# Reviewing nanobody mutations against a bacterial J domain-containing protein

This site on a bacterial J domain-containing protein poses a mixed chemical problem. Its helices set lysines and arginine beside aliphatic and aromatic side chains, while an adjoining loop presents histidine, proline and aspartate. A binder must cover the nonpolar surface while accommodating the charges around it.

Target sequence: MSQRDYYEVLEVSKNANEAELKKAYRQKALKFHPDKNPGDQKAEEKFKEASEAYDVLKDSEKRQIYDQFGHDGLKGRGFNGFSGFR

Starting nanobody: QVQLQESGGGLVQPGGSLRLSCSASGSIDSFDAVGWYRQALGKQRELVANISVEGDIYYIDSVKGRFTISRDNAKNMVYLQMNSLKPEDTAVYFCNAINLFAGRLGSYTQYWGQGTQVTVSS

Backbone model:
């Protein structure tokens, strides 16, 4: 698969609550922050991956769509991970 | 909206110590992390240390064992105790705060102080 499961990306259970999601995201985002990993393309990808996972899982509507239809469900509703278009 | 103000810089001999302080106009526990960067003449600004809201601490290798970051949420202060200073520590030191946002490409906002000069010279 080309995209990882968001719960796996953040290393949280599928039942994670809002506080658990935020804490997991913070730990991942700070670990892979560009200032700790200058010029590291893999770290940059992991930073973006963690941010995308949190964006979906923190939002109850996006999370429900993701839980039911996966990544493809999000693309069909314009919730995919591209930037700068809104 | 968020204002950060550093103090405590100065001139010190090699082996000496300084304590940098940073006051925030708002609550520092509202940030995901707070910390210190430095910029030496002719070089890019680099992260020195930060501390997350959970208390997880990071230092760059060149300062480990010599510098200690701490925070006082009640006073909205962040501190950097700098011991065993070396000439290569000479730089402008900036207080920094980071907020992380949900977003498609890893959105975050950084807030910066105006900087305080640290000069280590004999």
């Amino acid at each position: 698969m080309s995209q990882r499961d968001y719960y796996e990306v953040l290393e949280v259970s599928k039942n994670a609550n809002e506080a658990e999601l935020k804490k997991a995201y913070r730990q991942k985002a700070l670990k892979f922050h560009p200032d700790k990993n200058p010029g590291d393309q893999k770290a940059e990808e992991k930073f973006k991956e963690a941010s995308e996972a949190y964006d979906v899982l923190k939002d109850s509507e996006k999370r429900q769509i993701y839980d039911q239809f996966g990544h493809d469900g999000l693309k069909g509703r314009g919730f995919n991970g591209f930037s700068g278009f809104r | 909206q968020v204002q950060l103000q550093e103090s405590g810089g100065g001139l010190v001999q090699p082996g000496g110590s300084l304590r940098l302080s940073c006051s925030a106009s708002g609550s520092i526990d509202s940030f995901d992390a707070v910390g210190w960067y430095r910029q030496a003449l002719g070089k890019q600004r680099e992260l020195v240390a930060n501390i997350s809201v959970e208390g997880d601490i990071y230092y760059i290798d060149s300062v480990k064992g010599r510098f200690t970051i701490s925070r006082d949420n009640a006073k909205n202060m962040v501190y950097l105790q700098m011991n065993s200073l070396k000439p290569e520590d000479t730089a402008v030191y900036f207080c920094n705060a980071i907020n992380l946002f949900a977003g498609r490409l890893g959105s975050y906002t950084q807030y910066w102080g105006q900087g305080t000069q640290v000069t280590v010279s004999s």

All structures and binding effects here come from computational prediction, not laboratory measurement. Numbering is sequential along each chain and follows no antibody scheme.

## D32E and F101I

The binder's Asp32, in CDR1, forms salt bridges with target Lys22 and Arg26, while Phe101, in CDR3, makes a backbone hydrogen bond to target Tyr25. With D32E and F101I, the binder is expected to bind far less tightly. No reliable pose emerges. Glutamate keeps the charge, so its extra length or the loss of the phenyl ring may be responsible.

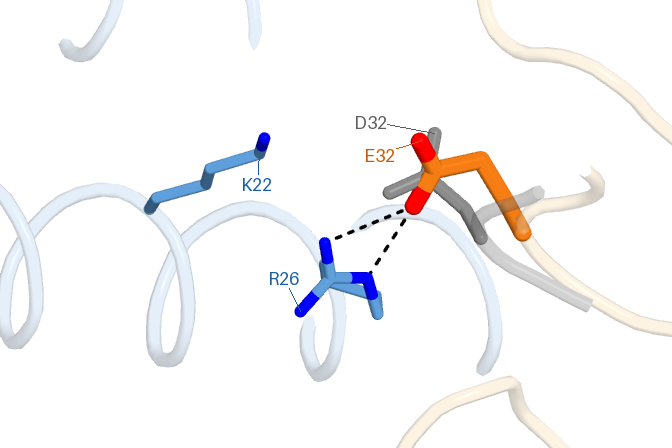
D32E beside target Lys22 and Arg26, with the old side chain gray, the new one orange and target residues blue. Throughout, dashed lines are the polar contacts of just the one model drawn; the text follows the consensus of the predictions, so the two can differ.

## D32R and R104V

D32R reverses the charge facing target Lys22 and Arg26, and R104V replaces a CDR3 residue resting on target Gly81. The pair is predicted to strongly disfavor binding. The binder cannot be placed confidently, plausibly because its new arginine repels that basic patch.

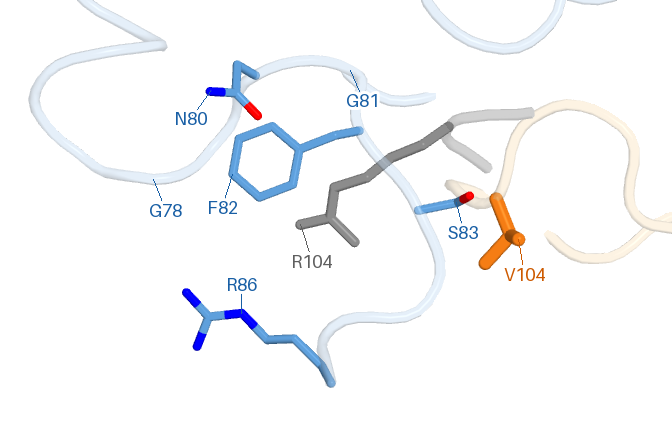
R104V laid onto the earlier pose, near target Gly81 and Phe82.

## A33Y and A102Y

The binder's Ala33 touches target Leu30, and its Ala102 lies against target Tyr54, Asp55 and Lys58. Per the model, making both tyrosine probably lowers affinity sharply. The geometry is uncertain, but either ring could crowd a space that suits a methyl group.

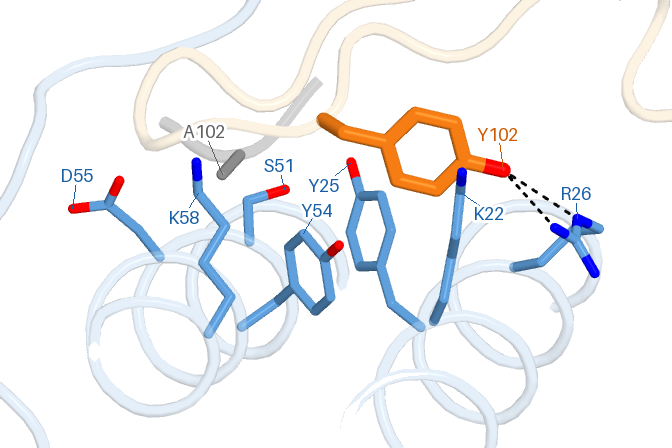
A102Y near target Tyr54, Asp55 and Lys58.

## E54K and R104L

Glu54, in CDR2, contacts target Lys23 and pairs with target Arg26, while the binder's Arg104 meets target Gly81. With E54K and R104L, binding is expected to be much weaker. No dependable complex results; repulsion between the new lysine and the basic helix is a likely contributor.

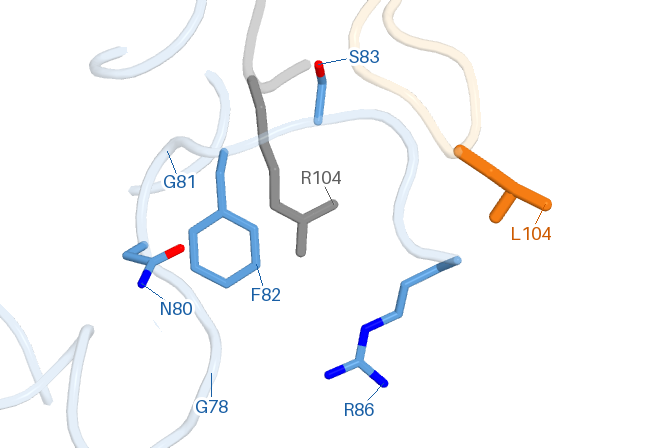
R104L overlaid on the earlier pose, near target Gly81 and Phe82.

## E54D and A102K

E54D shortens the acid facing target Lys23 and Arg26, and A102K lengthens the residue against target Tyr54, Asp55 and Lys58. Together they have a roughly neutral influence on predicted binding and are not kept. The binder's Asp54 preserves the salt bridge, while its Lys102 finds no stable partner, suggesting that the alanine's contacts are dispensable.

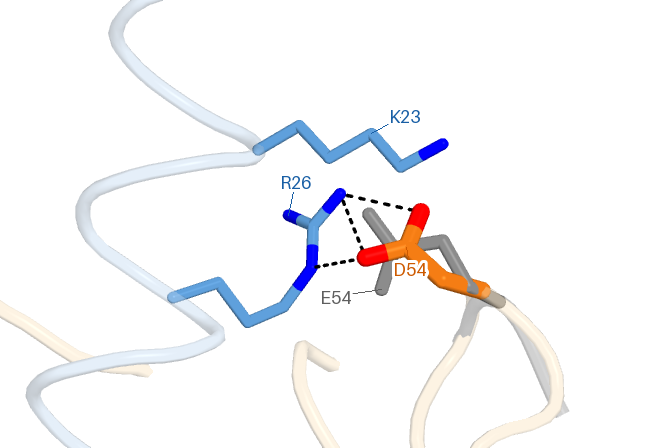
E54D beside target Lys23 and Arg26.

## L100Y and Y108T

In CDR3, Leu100 lies across target Tyr25, Arg26, Ala29 and Leu30, and Tyr108 covers target His33, Pro34 and Phe47. Per the model, L100Y with Y108T probably lowers affinity. The pose shifts: the binder's Tyr100 reaches target His33 but leaves Arg26, and its Thr108 only grazes target Phe47. The binder's Phe101 gains packing, apparently too little to offset the lost contacts.

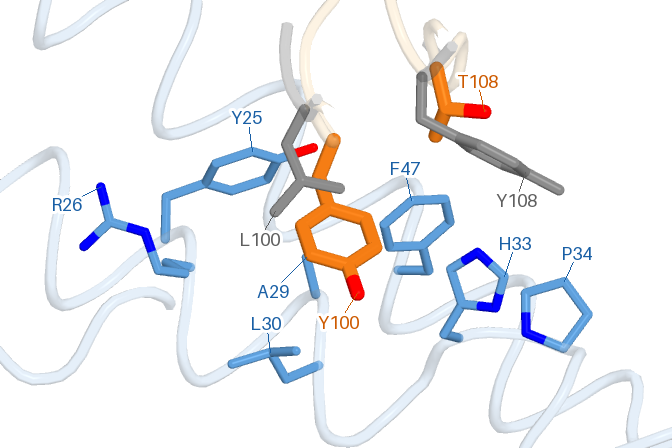
L100Y and Y108T among target Tyr25, Leu30, His33 and Phe47.

## A102P and R104G

A102P stiffens CDR3 where it meets target Tyr54, Asp55 and Lys58, and R104G removes the side chain touching target Gly81. The binder is expected to bind about as tightly, so the start remains the best design so far. Its Pro102 trades target Asp55 for Tyr25, and its Gly104 makes no lasting contact, suggesting little net change in packing.

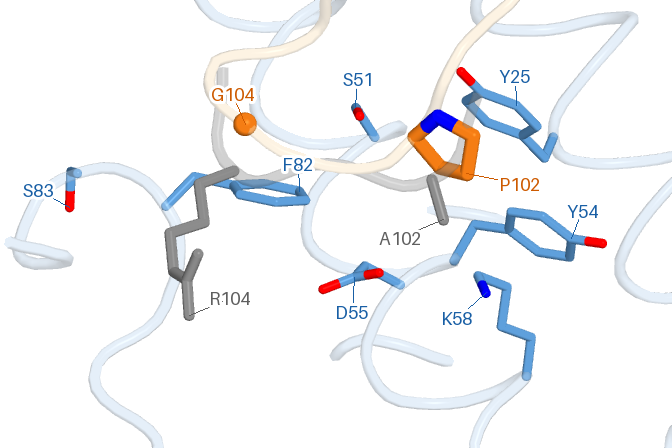
A102P and R104G near target Tyr25, Tyr54 and Lys58.

## E54D and L105P

E54D again shortens the partner of target Arg26, while L105P replaces a CDR3 leucine that only brushes target Phe47 and Lys48. The pair is predicted to favor binding, and both mutations carry forward. The salt bridge persists, the binder's Pro105 settles against target Ser51, and its Ile98 gains contact with target His33. Proline may hold the loop in a useful shape, though it is not tested alone.

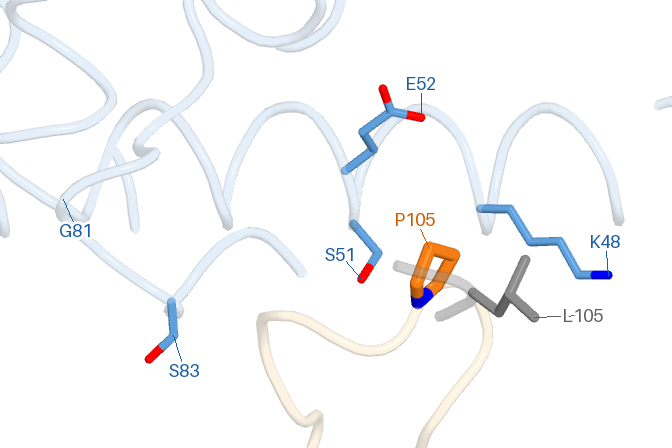
L105P near target Lys48, Ser51 and Glu52.

## L100R and A102I

The binder's Leu100 now contacts target Tyr25, Arg26, Ala29, Leu30 and Phe47, while its Ala102 has no consistent partner. Per the model, L100R with A102I probably lowers affinity greatly. No trustworthy pose is found. Arginine would bring positive charge into a largely nonpolar patch beside target Arg26, which may explain the loss.

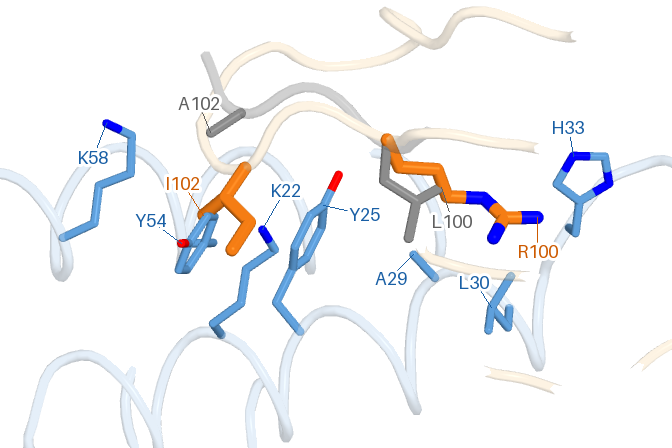
L100R and A102I laid onto the earlier pose, near target Tyr25, Leu30 and Tyr54.

## I98L and Q110H

At opposite ends of CDR3, Ile98 rests on target His33 and Gln110 skims target Asp35. With I98L and Q110H, the binder is expected to bind more tightly, making this the best design so far. Its Leu98 touches target Leu30 and His33 only lightly, while its His110 hydrogen-bonds to target Asp35. That bond is a plausible source of the gain, but the two effects cannot be separated.

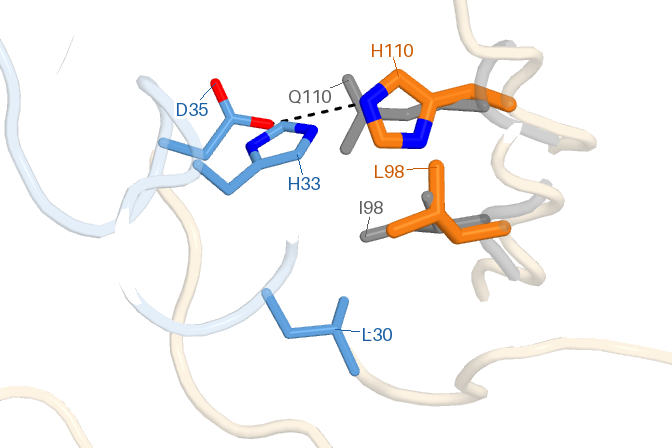
Q110H and I98L beside target Leu30, His33 and Asp35.

## D32Y and A33V

In CDR1, Asp32 pairs with target Arg26 and Ala33 touches target Leu30. D32Y with A33V is predicted to disfavor binding heavily. The binder's placement becomes unreliable, perhaps because a salt bridge disappears as both positions gain bulk.

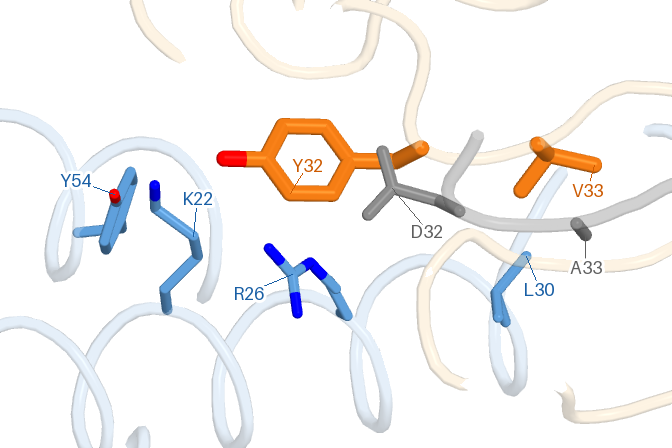
D32Y and A33V near target Lys22, Arg26 and Leu30.

## L100I and G106Y

The binder's Leu100 covers target Tyr25, Arg26, Ala29 and Leu30, and its Gly106 backbone hydrogen-bonds to target Ser51. Per the model, L100I with G106Y probably reduces affinity. The isoleucine loses target Arg26, and the tyrosine meets target Phe47 and Lys48 without the Ser51 bond. The binder's His110 also loses its hydrogen bond, hinting that the loop sits less well.

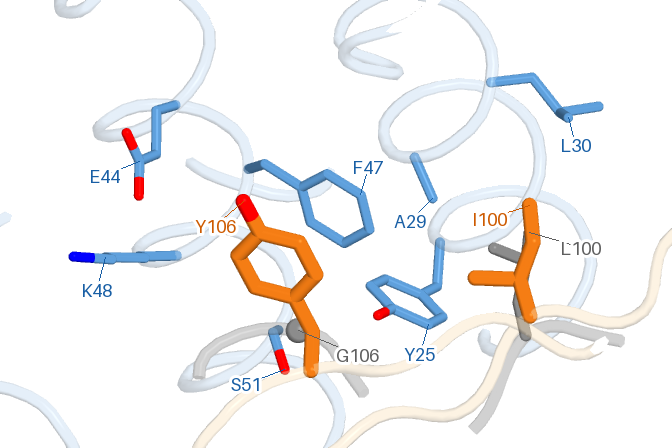
L100I and G106Y among target Tyr25, Leu30, Phe47 and Lys48.

## A102P and R104G, revisited

The binder's Ala102 now touches target Tyr54 and Asp55, and its Arg104 has no persistent contact. With A102P and R104G, tighter binding is expected, and both are kept. Neither new residue steadily engages the target, but the binder's Phe101 gains packing against target Tyr25 and Asp55. Since this pair is neutral in the starting binder, its benefit may depend on a loop shape set by the intervening mutations.

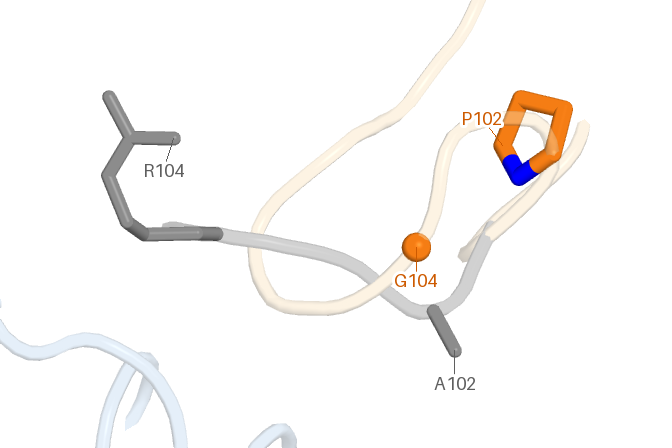
A102P and R104G, with the old binder laid onto the new pose.

## D54Y and G106D

The binder's Asp54 contacts target Lys23 and Arg26, while its Gly106 bonds to target Ser51. D54Y with G106D strongly disfavors modelled binding. No credible pose remains; losing the salt bridge or adding a side chain at the glycine could each be costly.

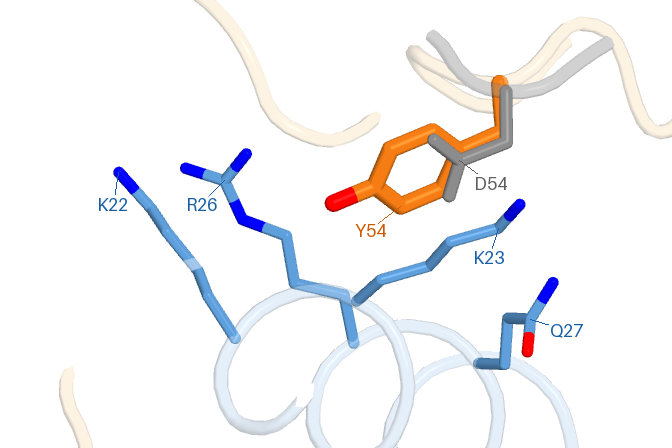
D54Y near target Lys23, Arg26 and Gln27.

## V53Q and Y108K

Val53, in CDR2, leans on target Arg26, and the binder's Tyr108 covers target His33, Pro34 and Phe47. Per the model, V53Q with Y108K probably weakens affinity. The glutamine adds a hydrogen bond to target Arg26, but the lysine finds no stable contact, and the bonds to target Ser51 and Asp35 disappear. The aromatic ring may help seat the surrounding loop.

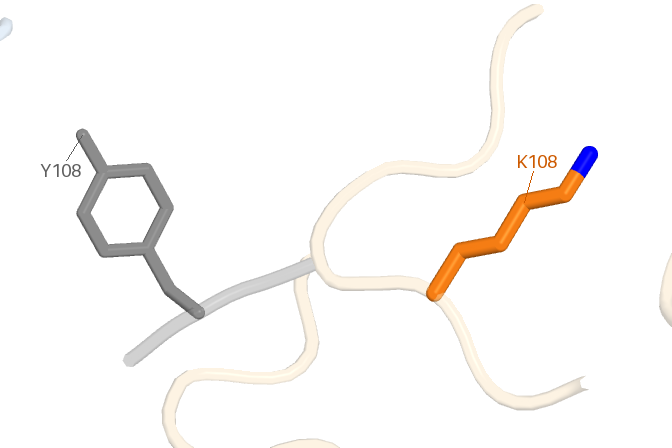
Y108K, with the old binder overlaid on the new pose.

## D32E and L100Y

D32E lengthens the acid paired with target Arg26, and L100Y enlarges the residue against target Arg26, Ala29 and Leu30. The binder is expected to bind far less tightly, and its pose is unresolved. L100Y still allows a pose when paired with Y108T, so suspicion falls on D32E, although the backgrounds differ.

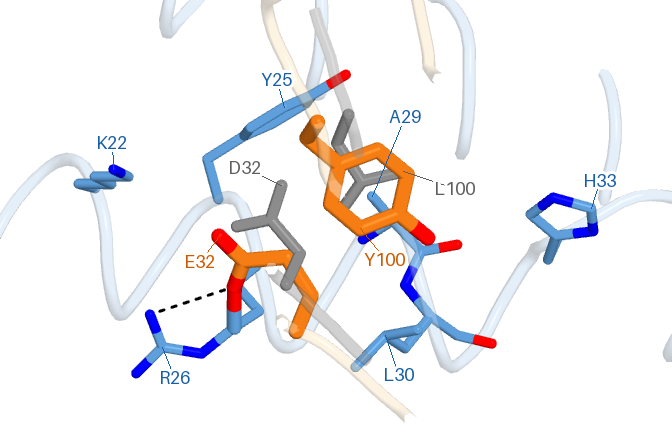
L100Y and D32E near target Lys22, Arg26 and Leu30.

## What this target wants from a binder

The best design overall carries E54D, I98L, A102P, R104G, L105P and Q110H. It is predicted to bind far better than the start, with a confidently modelled interface.

Final sequence: QVQLQESGGGLVQPGGSLRLSCSASGSIDSFDAVGWYRQALGKQRELVANISVDGDIYYIDSVKGRFTISRDNAKNMVYLQMNSLKPEDTAVYFCNALNLFPGGPGSYTHYWGQGTQVTVSS

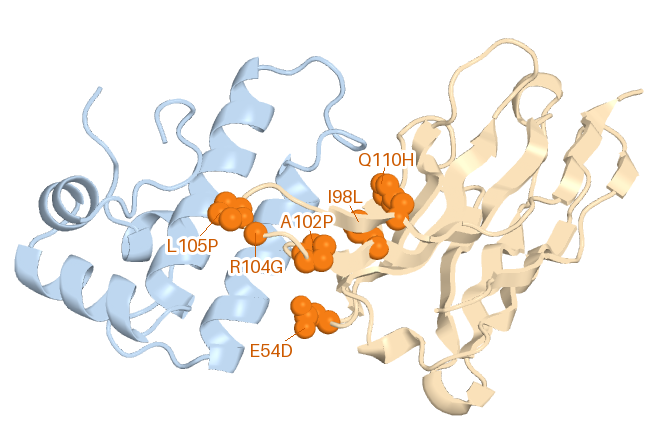
The final complex, with the target pale blue, the binder pale orange and mutated side chains as orange spheres.

The predictions favor acids at binder positions 32 and 54, both facing target Arg26. Position 54 accepts aspartate or glutamate, whereas every design replacing Asp32 fares far worse. For packing, they favor the binder's small Ala33 and aliphatic Leu100 around target Leu30, its aromatic Phe101 against target Tyr25 and Tyr54, and its Tyr108 over target His33, Pro34 and Phe47.

The target's Asp35 takes hydrogen bonds from binder Tyr37 and His110, while target Lys36 rests against binder Leu47 and Tyr58. In CDR3, the favored combination is Pro102, Gly104 and Pro105, with Gly106 retained for its backbone bond to target Ser51.

The predictions argue against positive charge facing the basic helix, extra bulk at binder positions 33 and 106, and losing the ring at 108. Because every mutation comes paired with another, each single-position preference remains an inference.